# Antibody recognition of a charged surface on CutA

This site on the archaeal divalent-cation tolerance protein CutA poses a problem of mixed chemistry. Its helices carry lysines and arginines, its strands set glutamates beside aromatic rings, and a neighbouring loop presents proline, tyrosine and lysine in a row. A binder must cover the nonpolar surfaces while compensating the charged groups for the water they lose.

Target sequence: MMEETDSLVQIMTTVDSLKKAEVLARRLVEERYAACSQVLGPIKSTYWWEGRVERAEEWLIIFKTLNSLVEKATLEIERRHPYKTPEIILSGPHEASEGYLKWIKQVLGSE

Starting antibody Fv: VH: QVQLVQSGAEVKKPGASVKVSCKAFGYTFTSHSIHWVRQAPGQGLEWVGWIDAGDGKTNYAQKFQGRVTMTRDTSISTAYMELSRLRSDDTAVYYCARDGKDPRGPYPIGYWGQGTMVTVSS VL: DIQMTQSPSSVSASVGDRVTIACRASQSIDFLLNWYQQRPGKAPQLLIYAADELASGVPSRFSGSGSGTDFTLTINSLQPEDFATYYCQQILGRHGTFGGGTKLEIK

Co-folded model of the target and the binder:
Amino acid sequence: MMEETDSLVQIMTTVDSLKKAEVLARRLVEERYAACSQVLGPIKSTYWWEGRVERAEEWLIIFKTLNSLVEKATLEIERRHPYKTPEIILSGPHEASEGYLKWIKQVLGSE
Amino acid sequence: QVQLVQSGAEVKKPGASVKVSCKAFGYTFTSHSIHWVRQAPGQGLEWVGWIDAGDGKTNYAQKFQGRVTMTRDTSISTAYMELSRLRSDDTAVYYCARDGKDPRGPYPIGYWGQGTMVTVSS
Amino acid sequence: DIQMTQSPSSVSASVGDRVTIACRASQSIDFLLNWYQQRPGKAPQLLIYAADELASGVPSRFSGSGSGTDFTLTINSLQPEDFATYYCQQILGRHGTFGGGTKLEIK
């Protein structure tokens, strides 16, 4: 029903430690908020903070999930994130190969 | 250089309200949250809640829902905690504390005020 | 609500000793745990954040470990200034439940 129109969405977030990124990445997949995740890094972040340009080393996490789970997944990322104001960016809906989308739907308990 | 200066000690009767202030120095007040933590004499730390100084959003511990109100005045970089319907077991030192250096970084409570003693006695 | 249980409630030790303090959460909080030191008559001070990251200016004799529900603070080679009360705090969901505290006293 809703699964027939469900689509692939990516959720991106960053943390300042590889160890913490791997914990967060694993938690969301284990709890079935995402079918898989990738951790990329280190990355060099540059941003404005208190009137100055700041620099930090971070790790990017990309979650693959379904549009129908995005709200719940985002709330869980926020709940478990070590930052006060974490970067959480949604990308999608995405087209995906039929086999890949079918696998995601199967893993997340819709089919 | 970050400094939080709290208002002076208060003595209140049961049933009254108290409002404690916390003035911030040395950083951009609206970029951080202020936590309130209390400690009864001889007891441990008890988290009361926080207020986001930028947008005024609050989060209170369940125990204090309905009795605590946290506010701020951004023009004077000051946070407030008001506790109503005071009881003798509200007697405690009340601390304000700022979250970490950068809201995109780790979230520890890193900077503490000196504390404000509130005594509730008949 | 997440319950935080700290043990022991007090411990006696001598300068130079190694002390371990435990903190248990009633449900998994991953690495979302901080440790604080409070000396008598003073405001608390952050020691460790994110379970195992030393706060700025904290001596390396302090260390934190653990993940999930079970956490420890270890103090190697105790110094006179380390006799204080130690608190853990869980921050899952940006809440802030403290443990009951562990008072470290000089033997």
């Amino acid at each position: 029903m809703m699964e027939e129109t469900d689509s692939l969405v990516q959720i991106m977030t960053t943390v300042d430690s590889l160890k913490k990124a791997e914990v967060l990445a694993r938690r969301l997949v284990e709890e079935r908020y995402a079918a898989c995740s990738q951790v990329l890094g280190p990355i060099k972040s540059t941003y404005w903070w208190e009137g100055r340009v700041e620099r930090a080393e971070e790790w990017l996490i990309i979650f693959k999930t379904l549009n129908s789970l995005v709200e719940k997944a985002t709330l869980e990322i926020e709940r478990r994130h070590p930052y006060k104001t974490p970067e959480i960016i949604l990308s999608g809906p995405h087209e995906a190969s039929e086999g890949y989308l079918k696998w995601i739907k199967q893993v997340l308990g819709s089919e | 250089q970050v400094q939080l200066v709290q208002s002076g000690a208060e003595v209140k009767k049961p049933g009254a309200s108290v409002k404690v202030s916390c003035k911030a120095f040395g950083y951009t007040f609206t970029s951080h949250s202020i936590h309130w933590v209390r400690q009864a004499p001889g007891q441990g730390l008890e988290w009361v809640g926080w207020i986001d100084a930028g947008d005024g959003k609050t989060n209170y511990a369940q125990k204090f829902q309905g009795r605590v109100t946290m506010t701020r005045d951004t023009s004077i970089s000051t946070a407030y905690m008001e506790l109503s319907r005071l009881r003798s077991d509200d007697t405690a030192v009340y601390y304000c504390a700022r979250d970490g250096k950068d809201p995109r970084g780790p979230y520890p409570i890193g900077y503490w005020g000196q504390g404000t003693m509130v005594t509730v006695s008949s | 609500d997440i319950q935080m249980t700290q043990s022991p409630s007090s411990v006696s030790a001598s300068v130079g000793d190694r002390v371990t303090i435990a903190c248990r959460a009633s449900q998994s909080i991953d690495f979302l745990l901080n440790w604080y030191q409070q000396r008598p008559g003073k405001a608390p001070q952050l020691l460790i954040y994110a379970a195992d990251e030393l706060a700025s200016g904290v001596p390396s004799r302090f260390s934190g470990s653990g993940s999930g529900t079970d956490f420890t603070l270890t103090i190697n080679s105790l110094q006179p200034e380390d006799f204080a009360t130690y608190y853990c705090q869980q921050i899952l969901g940006r809440h802030g439940t403290f443990g009951g505290g562990t008072k470290l006293e000089i033997k």

HC and LC mark heavy- and light-chain residues, numbered sequentially along each chain, and residues without a prefix belong to CutA. All structures and changes in binding here come from computation, not experiment.

At the start, the heavy chain faces Y47, W49, E50 and the loop around K84, while the light chain lies against the basic helices.

1. HC H32Y + HC D102S leaves computed binding about level, so the starting design remains the running best. The tyrosine keeps the histidine's hydrogen bond to E50 and adds one to W49, but the serine gives up the aspartate's contact with Y47. Gain and loss may cancel.

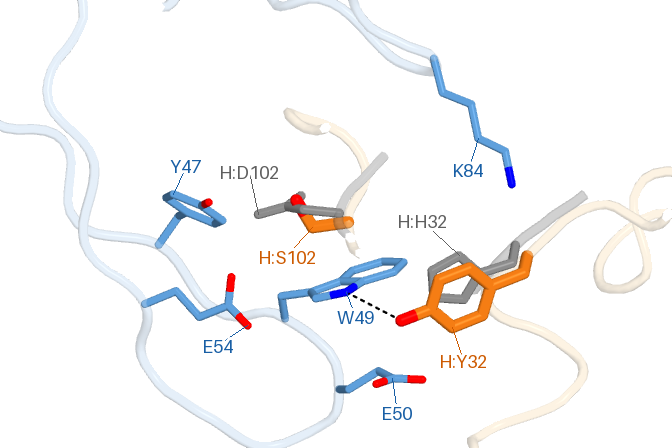
HC H32Y + HC D102S near Y47, W49 and E50, with old side chains gray, new ones orange and target residues blue. Each close-up shows one of several predicted models, with close polar atoms joined by dashes; the text counts only contacts that most of the models share.

2. With HC S33D + HC R104H, predicted affinity rises, and this variant becomes the running best. At HC 33, a hydrogen bond to K84 becomes a salt bridge. HC H104 still lies against Y47 but replaces the arginine's salt bridge to E58 with a hydrogen bond. The new charge pair is a plausible source of the gain, though neither edit is tested alone.

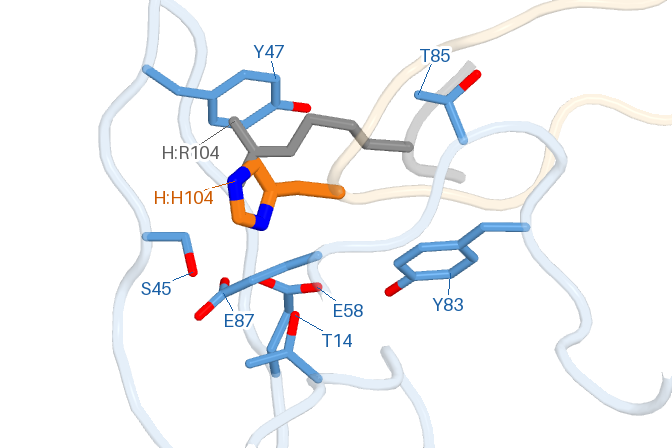
HC R104H among Y47, E58, Y83 and E87.

3. HC H32Y + HC P103L + HC G105T is expected to be a stronger binder, and all three edits carry forward. The tyrosine packs and hydrogen-bonds with both W49 and E50, where the histidine reaches only E50, and HC T28 also engages E50. HC 103 moves from Y47 and W49 to T85, while HC 105 stays peripheral. Fuller coverage of W49 and E50 may contribute, although the same tyrosine brings no net gain in variant 1.

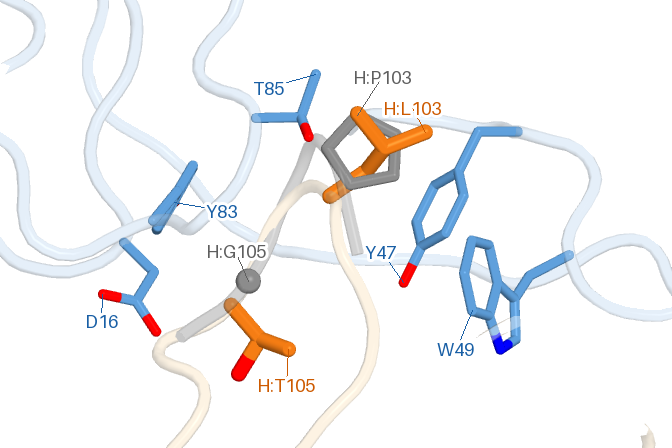
HC P103L + HC G105T with D16, Y47, W49, Y83 and T85.

4. HC T105S + HC Y107F sends computed binding sharply down. Phenylalanine covers P82, Y83 and K84 as tyrosine does, and serine is as marginal as threonine. Elsewhere, the backbones of HC G100 and HC D102 lose hydrogen bonds to K84. The loop may settle differently, since contacts at the edited positions do not explain the loss.

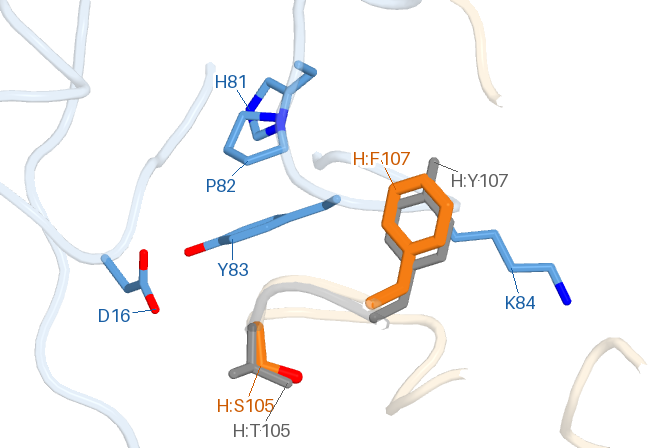
HC T105S + HC Y107F beside D16, P82, Y83 and K84.

5. For HC D99T + HC D102S + HC P106K, predicted binding is much weaker. Both aspartates lose their salt bridges to K84, and the lysine abandons the proline's packing against D16 and Y83. HC D52 pairs with K84 instead, but removing acids and adding a base near a target lysine is probably unfavorable.

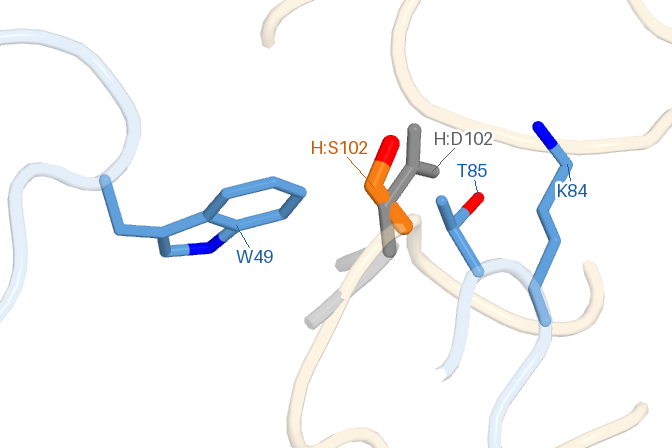
HC D102S with W49, K84 and T85.

6. Predicted affinity after HC G100L + HC P106G falls steeply. HC 100 loses its backbone hydrogen bond to K84, and HC 106, formerly seated on D16 and Y83, only grazes the target. Glycine permits unusual backbone angles and proline restricts motion, so either replacement could disturb the loop's shape.

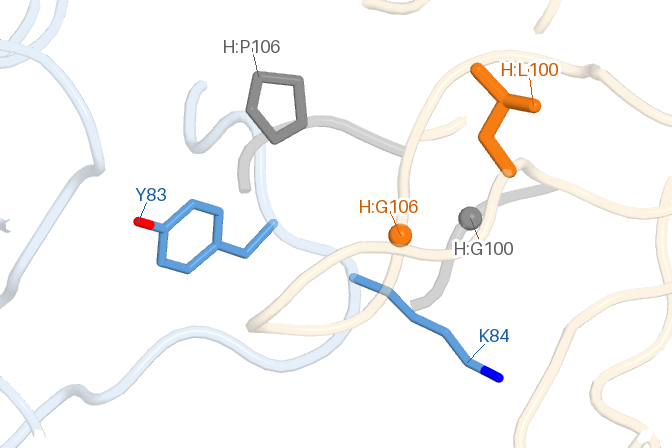
HC G100L + HC P106G near Y83 and K84, with the old binder laid onto the new pose.

7. With HC D102S + LC A51E, computed binding goes up, giving a new running best. The serine gives up the salt bridge to K84 but packs against that lysine and keeps the backbone hydrogen bond to T85, while HC L103 takes over contact with W49. LC E51 brushes K19, where alanine makes no lasting contact. Attraction to the basic helix may help, but the contacts do not clearly account for the gain.

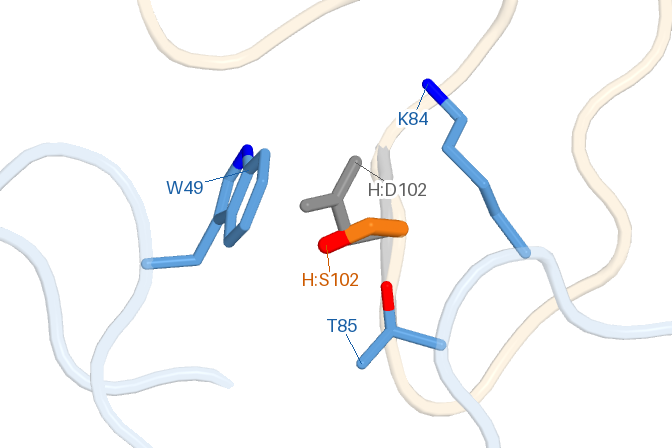
HC D102S beside W49, K84 and T85.

8. HC K101L + LC E53D is expected to be a weaker binder. The lysine hydrogen-bonds to Y47, lies along W49 and pairs with E54, whereas leucine only skims W49. The salt bridge from HC D99 to K84 also disappears. Because LC D53 preserves the pairing with K20, the heavy-chain edit is the likelier cause.

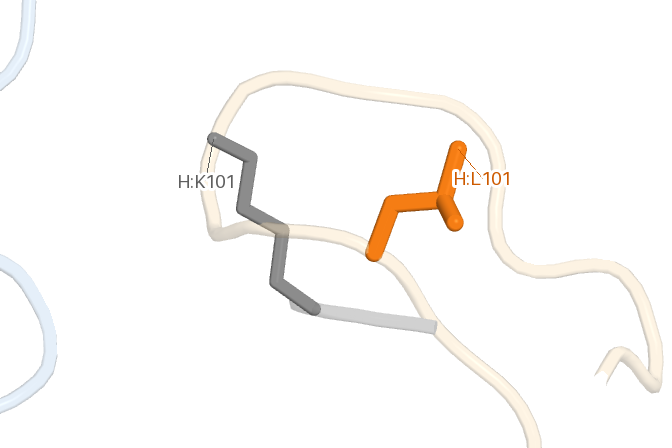
HC K101L, with the old binder laid onto the new pose and no target residue near enough to draw.

9. For HC S102Q + LC F31Y + LC L32Y, predicted affinity falls a long way. The original residues fit against K84 and T85 on the heavy-chain side and around P82 on the light-chain side. Each replacement is larger, so crowding is conceivable, but the complex cannot be modelled reliably and its new contacts are unknown.

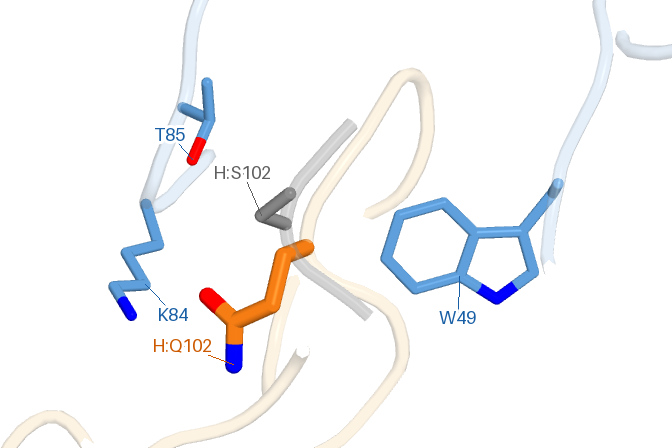
HC S102Q with W49, K84 and T85.

10. HC T28N + LC A50W makes predicted binding much weaker. Asparagine retains the backbone hydrogen bond to E50 but loses the one from threonine's side chain. Tryptophan keeps the backbone bond to K20 and adds packing on P82 and Y83. That extra bulk may carry a cost, though the contacts alone hardly explain so large a drop.

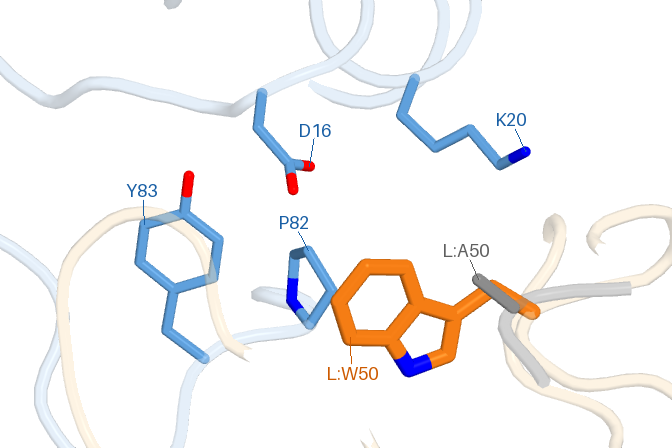
LC A50W among D16, K20, P82 and Y83.

11. With LC F31E + LC R94Q, computed binding goes far down. The phenyl ring spans K20, V23 and P82, while glutamate touches only K20. LC Q94 gains a hydrogen bond to the K84 backbone as HC G100 loses its bond to that residue. Even on a basic helix, nonpolar coverage appears to be worth more here than another acid.

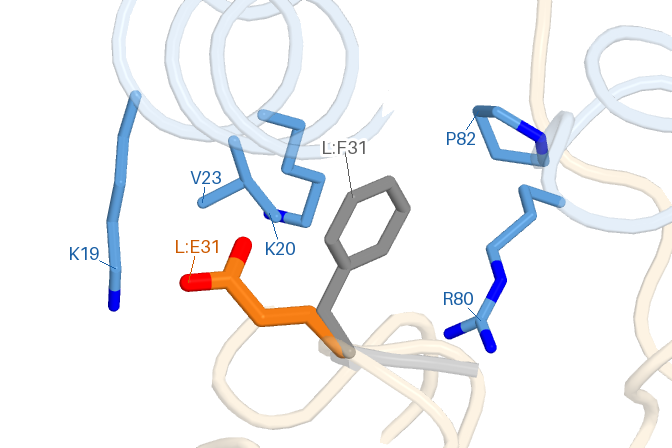
LC F31E facing K20, V23 and P82.

12. HC S102G + LC L92I leaves predicted affinity essentially unchanged and is not kept. Glycine preserves the backbone bond to T85 and adds one to K84, and isoleucine covers R79 and R80 as leucine does. HC Y32 loses contact with E50. Both edited positions seem to tolerate replacements that preserve their main interaction.

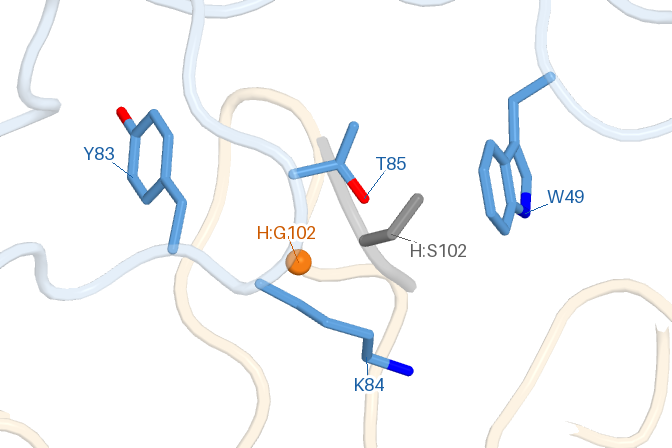
HC S102G near W49, Y83, K84 and T85.

13. HC T105V + LC G93K gives weaker predicted binding. Valine, like threonine, scarcely meets the target. The lysine keeps glycine's backbone hydrogen bond to R79 and adds packing there. The contacts offer no clear cause, though a positive charge near R79 and R80, or the lost hydroxyl, could be responsible.

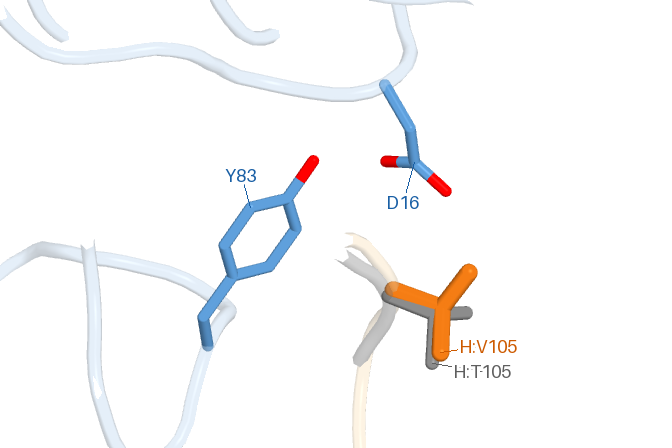
HC T105V with D16 and Y83.

14. After HC D99T + LC A50S + LC L92N, computed binding goes down. HC 99 again loses its salt bridge to K84, with HC D52 stepping in. LC S50 hydrogen-bonds to K20, but LC D52 stops pairing with that lysine. Asparagine gains a hydrogen bond to R79 while losing leucine's contact with R80. The new polar contacts apparently do not repay these losses.

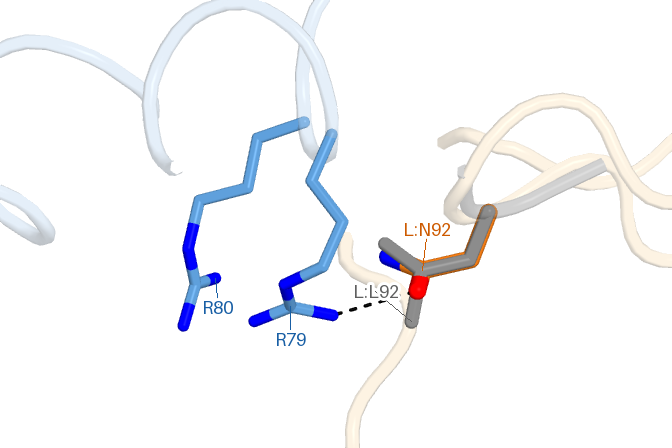
LC L92N beside R79 and R80.

15. HC Y32N + HC L103I + LC I29W is expected to be a far weaker binder. Asparagine loses the tyrosine's hold on W49 and E50. Isoleucine adds Y47 to leucine's contacts, and tryptophan extends a glancing contact with R80 into packing on R79 and R80. Since those edits add contact, the missing tyrosine is the leading suspect, though strain from the tryptophan is also possible.

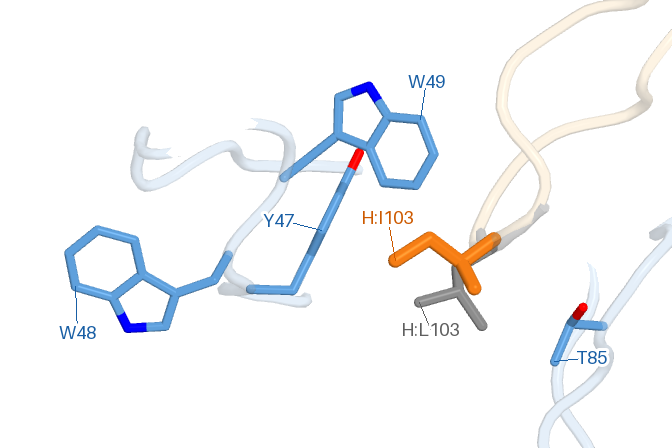
HC L103I among Y47, W49 and T85.

16. With HC D33T + LC L32E, predicted affinity falls sharply. Threonine reduces the salt bridge with K84 to a hydrogen bond. Glutamate fails to reproduce leucine's packing on R80 and P82 and forms no salt bridge with the arginine, while LC A50 and LC D52 release K20. Either edit could be costly.

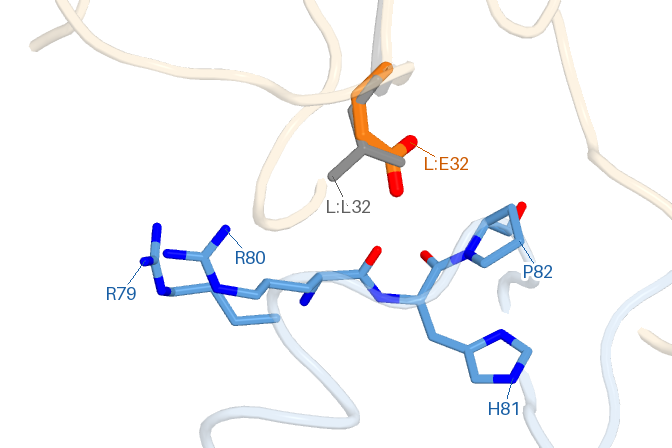
LC L32E near R80, H81 and P82.

17. Computed binding for HC H104F + HC P106S + HC Y107G goes down steeply. Phenylalanine stays on Y47 but loses the histidine's hydrogen bonds to E58 and, through the backbone, Y83. Serine and glycine give up all the packing that proline and tyrosine supply across P82, Y83 and K84, which probably accounts for much of the loss.

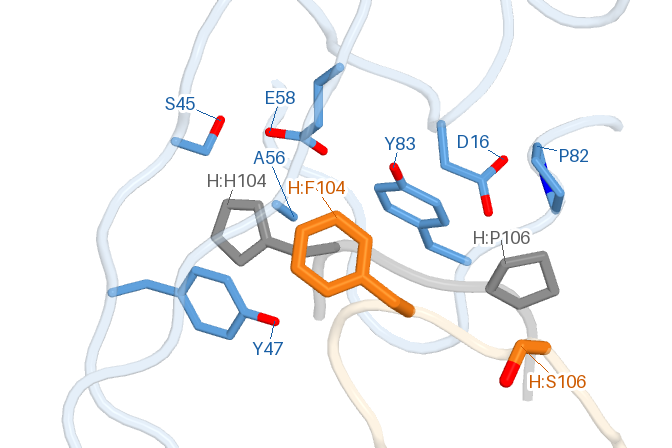
HC H104F + HC P106S with Y47, E58, P82 and Y83.

The best design overall is variant 7, which carries HC H32Y + HC S33D + HC D102S + HC P103L + HC R104H + HC G105T + LC A51E. Its predicted binding is much stronger than that of the starting antibody, and its interface is modelled with confidence.

Final sequence: VH: QVQLVQSGAEVKKPGASVKVSCKAFGYTFTSYDIHWVRQAPGQGLEWVGWIDAGDGKTNYAQKFQGRVTMTRDTSISTAYMELSRLRSDDTAVYYCARDGKSLHTPYPIGYWGQGTMVTVSS VL: DIQMTQSPSSVSASVGDRVTIACRASQSIDFLLNWYQQRPGKAPQLLIYAEDELASGVPSRFSGSGSGTDFTLTINSLQPEDFATYYCQQILGRHGTFGGGTKLEIK

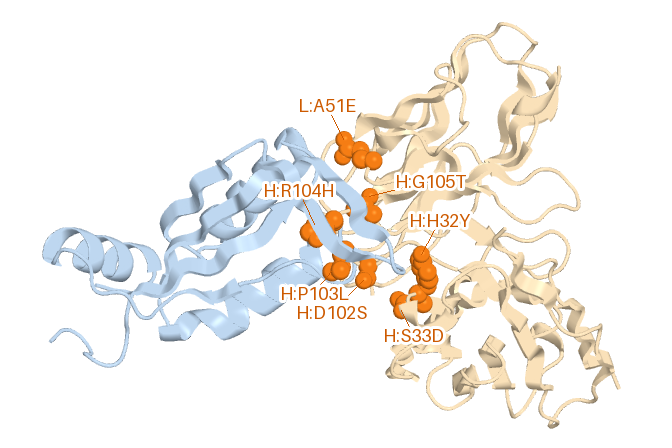
The final complex, with CutA pale blue, the antibody pale orange and side chains that differ from the start as orange spheres.

The predictions favor a binder organized around K84, although edits made in groups leave each residue's share an inference. Acids at HC 33 and HC 99 pair with this lysine, HC G100 offers its backbone, and a small residue at HC 102 bonds to the main chain of T85. HC P106 and HC Y107 cover the same target loop. Along the strands and at E50, the favored side chains combine packing with polar bonds: threonine at HC 28, tyrosine at HC 32, lysine at HC 101 and histidine at HC 104.

On the helices, the best model pairs basic residues with LC D30, LC D52 and LC E53, and places hydrophobic residues at LC 31, LC 32 and LC 92 over V23, P82, R79 and R80. The predictions discourage making these packing residues acidic or polar, removing the acids at HC 33 or HC 99, and replacing HC G100, HC P106 or HC Y107. They also give no support to larger aromatics on the light chain, even where these add contact.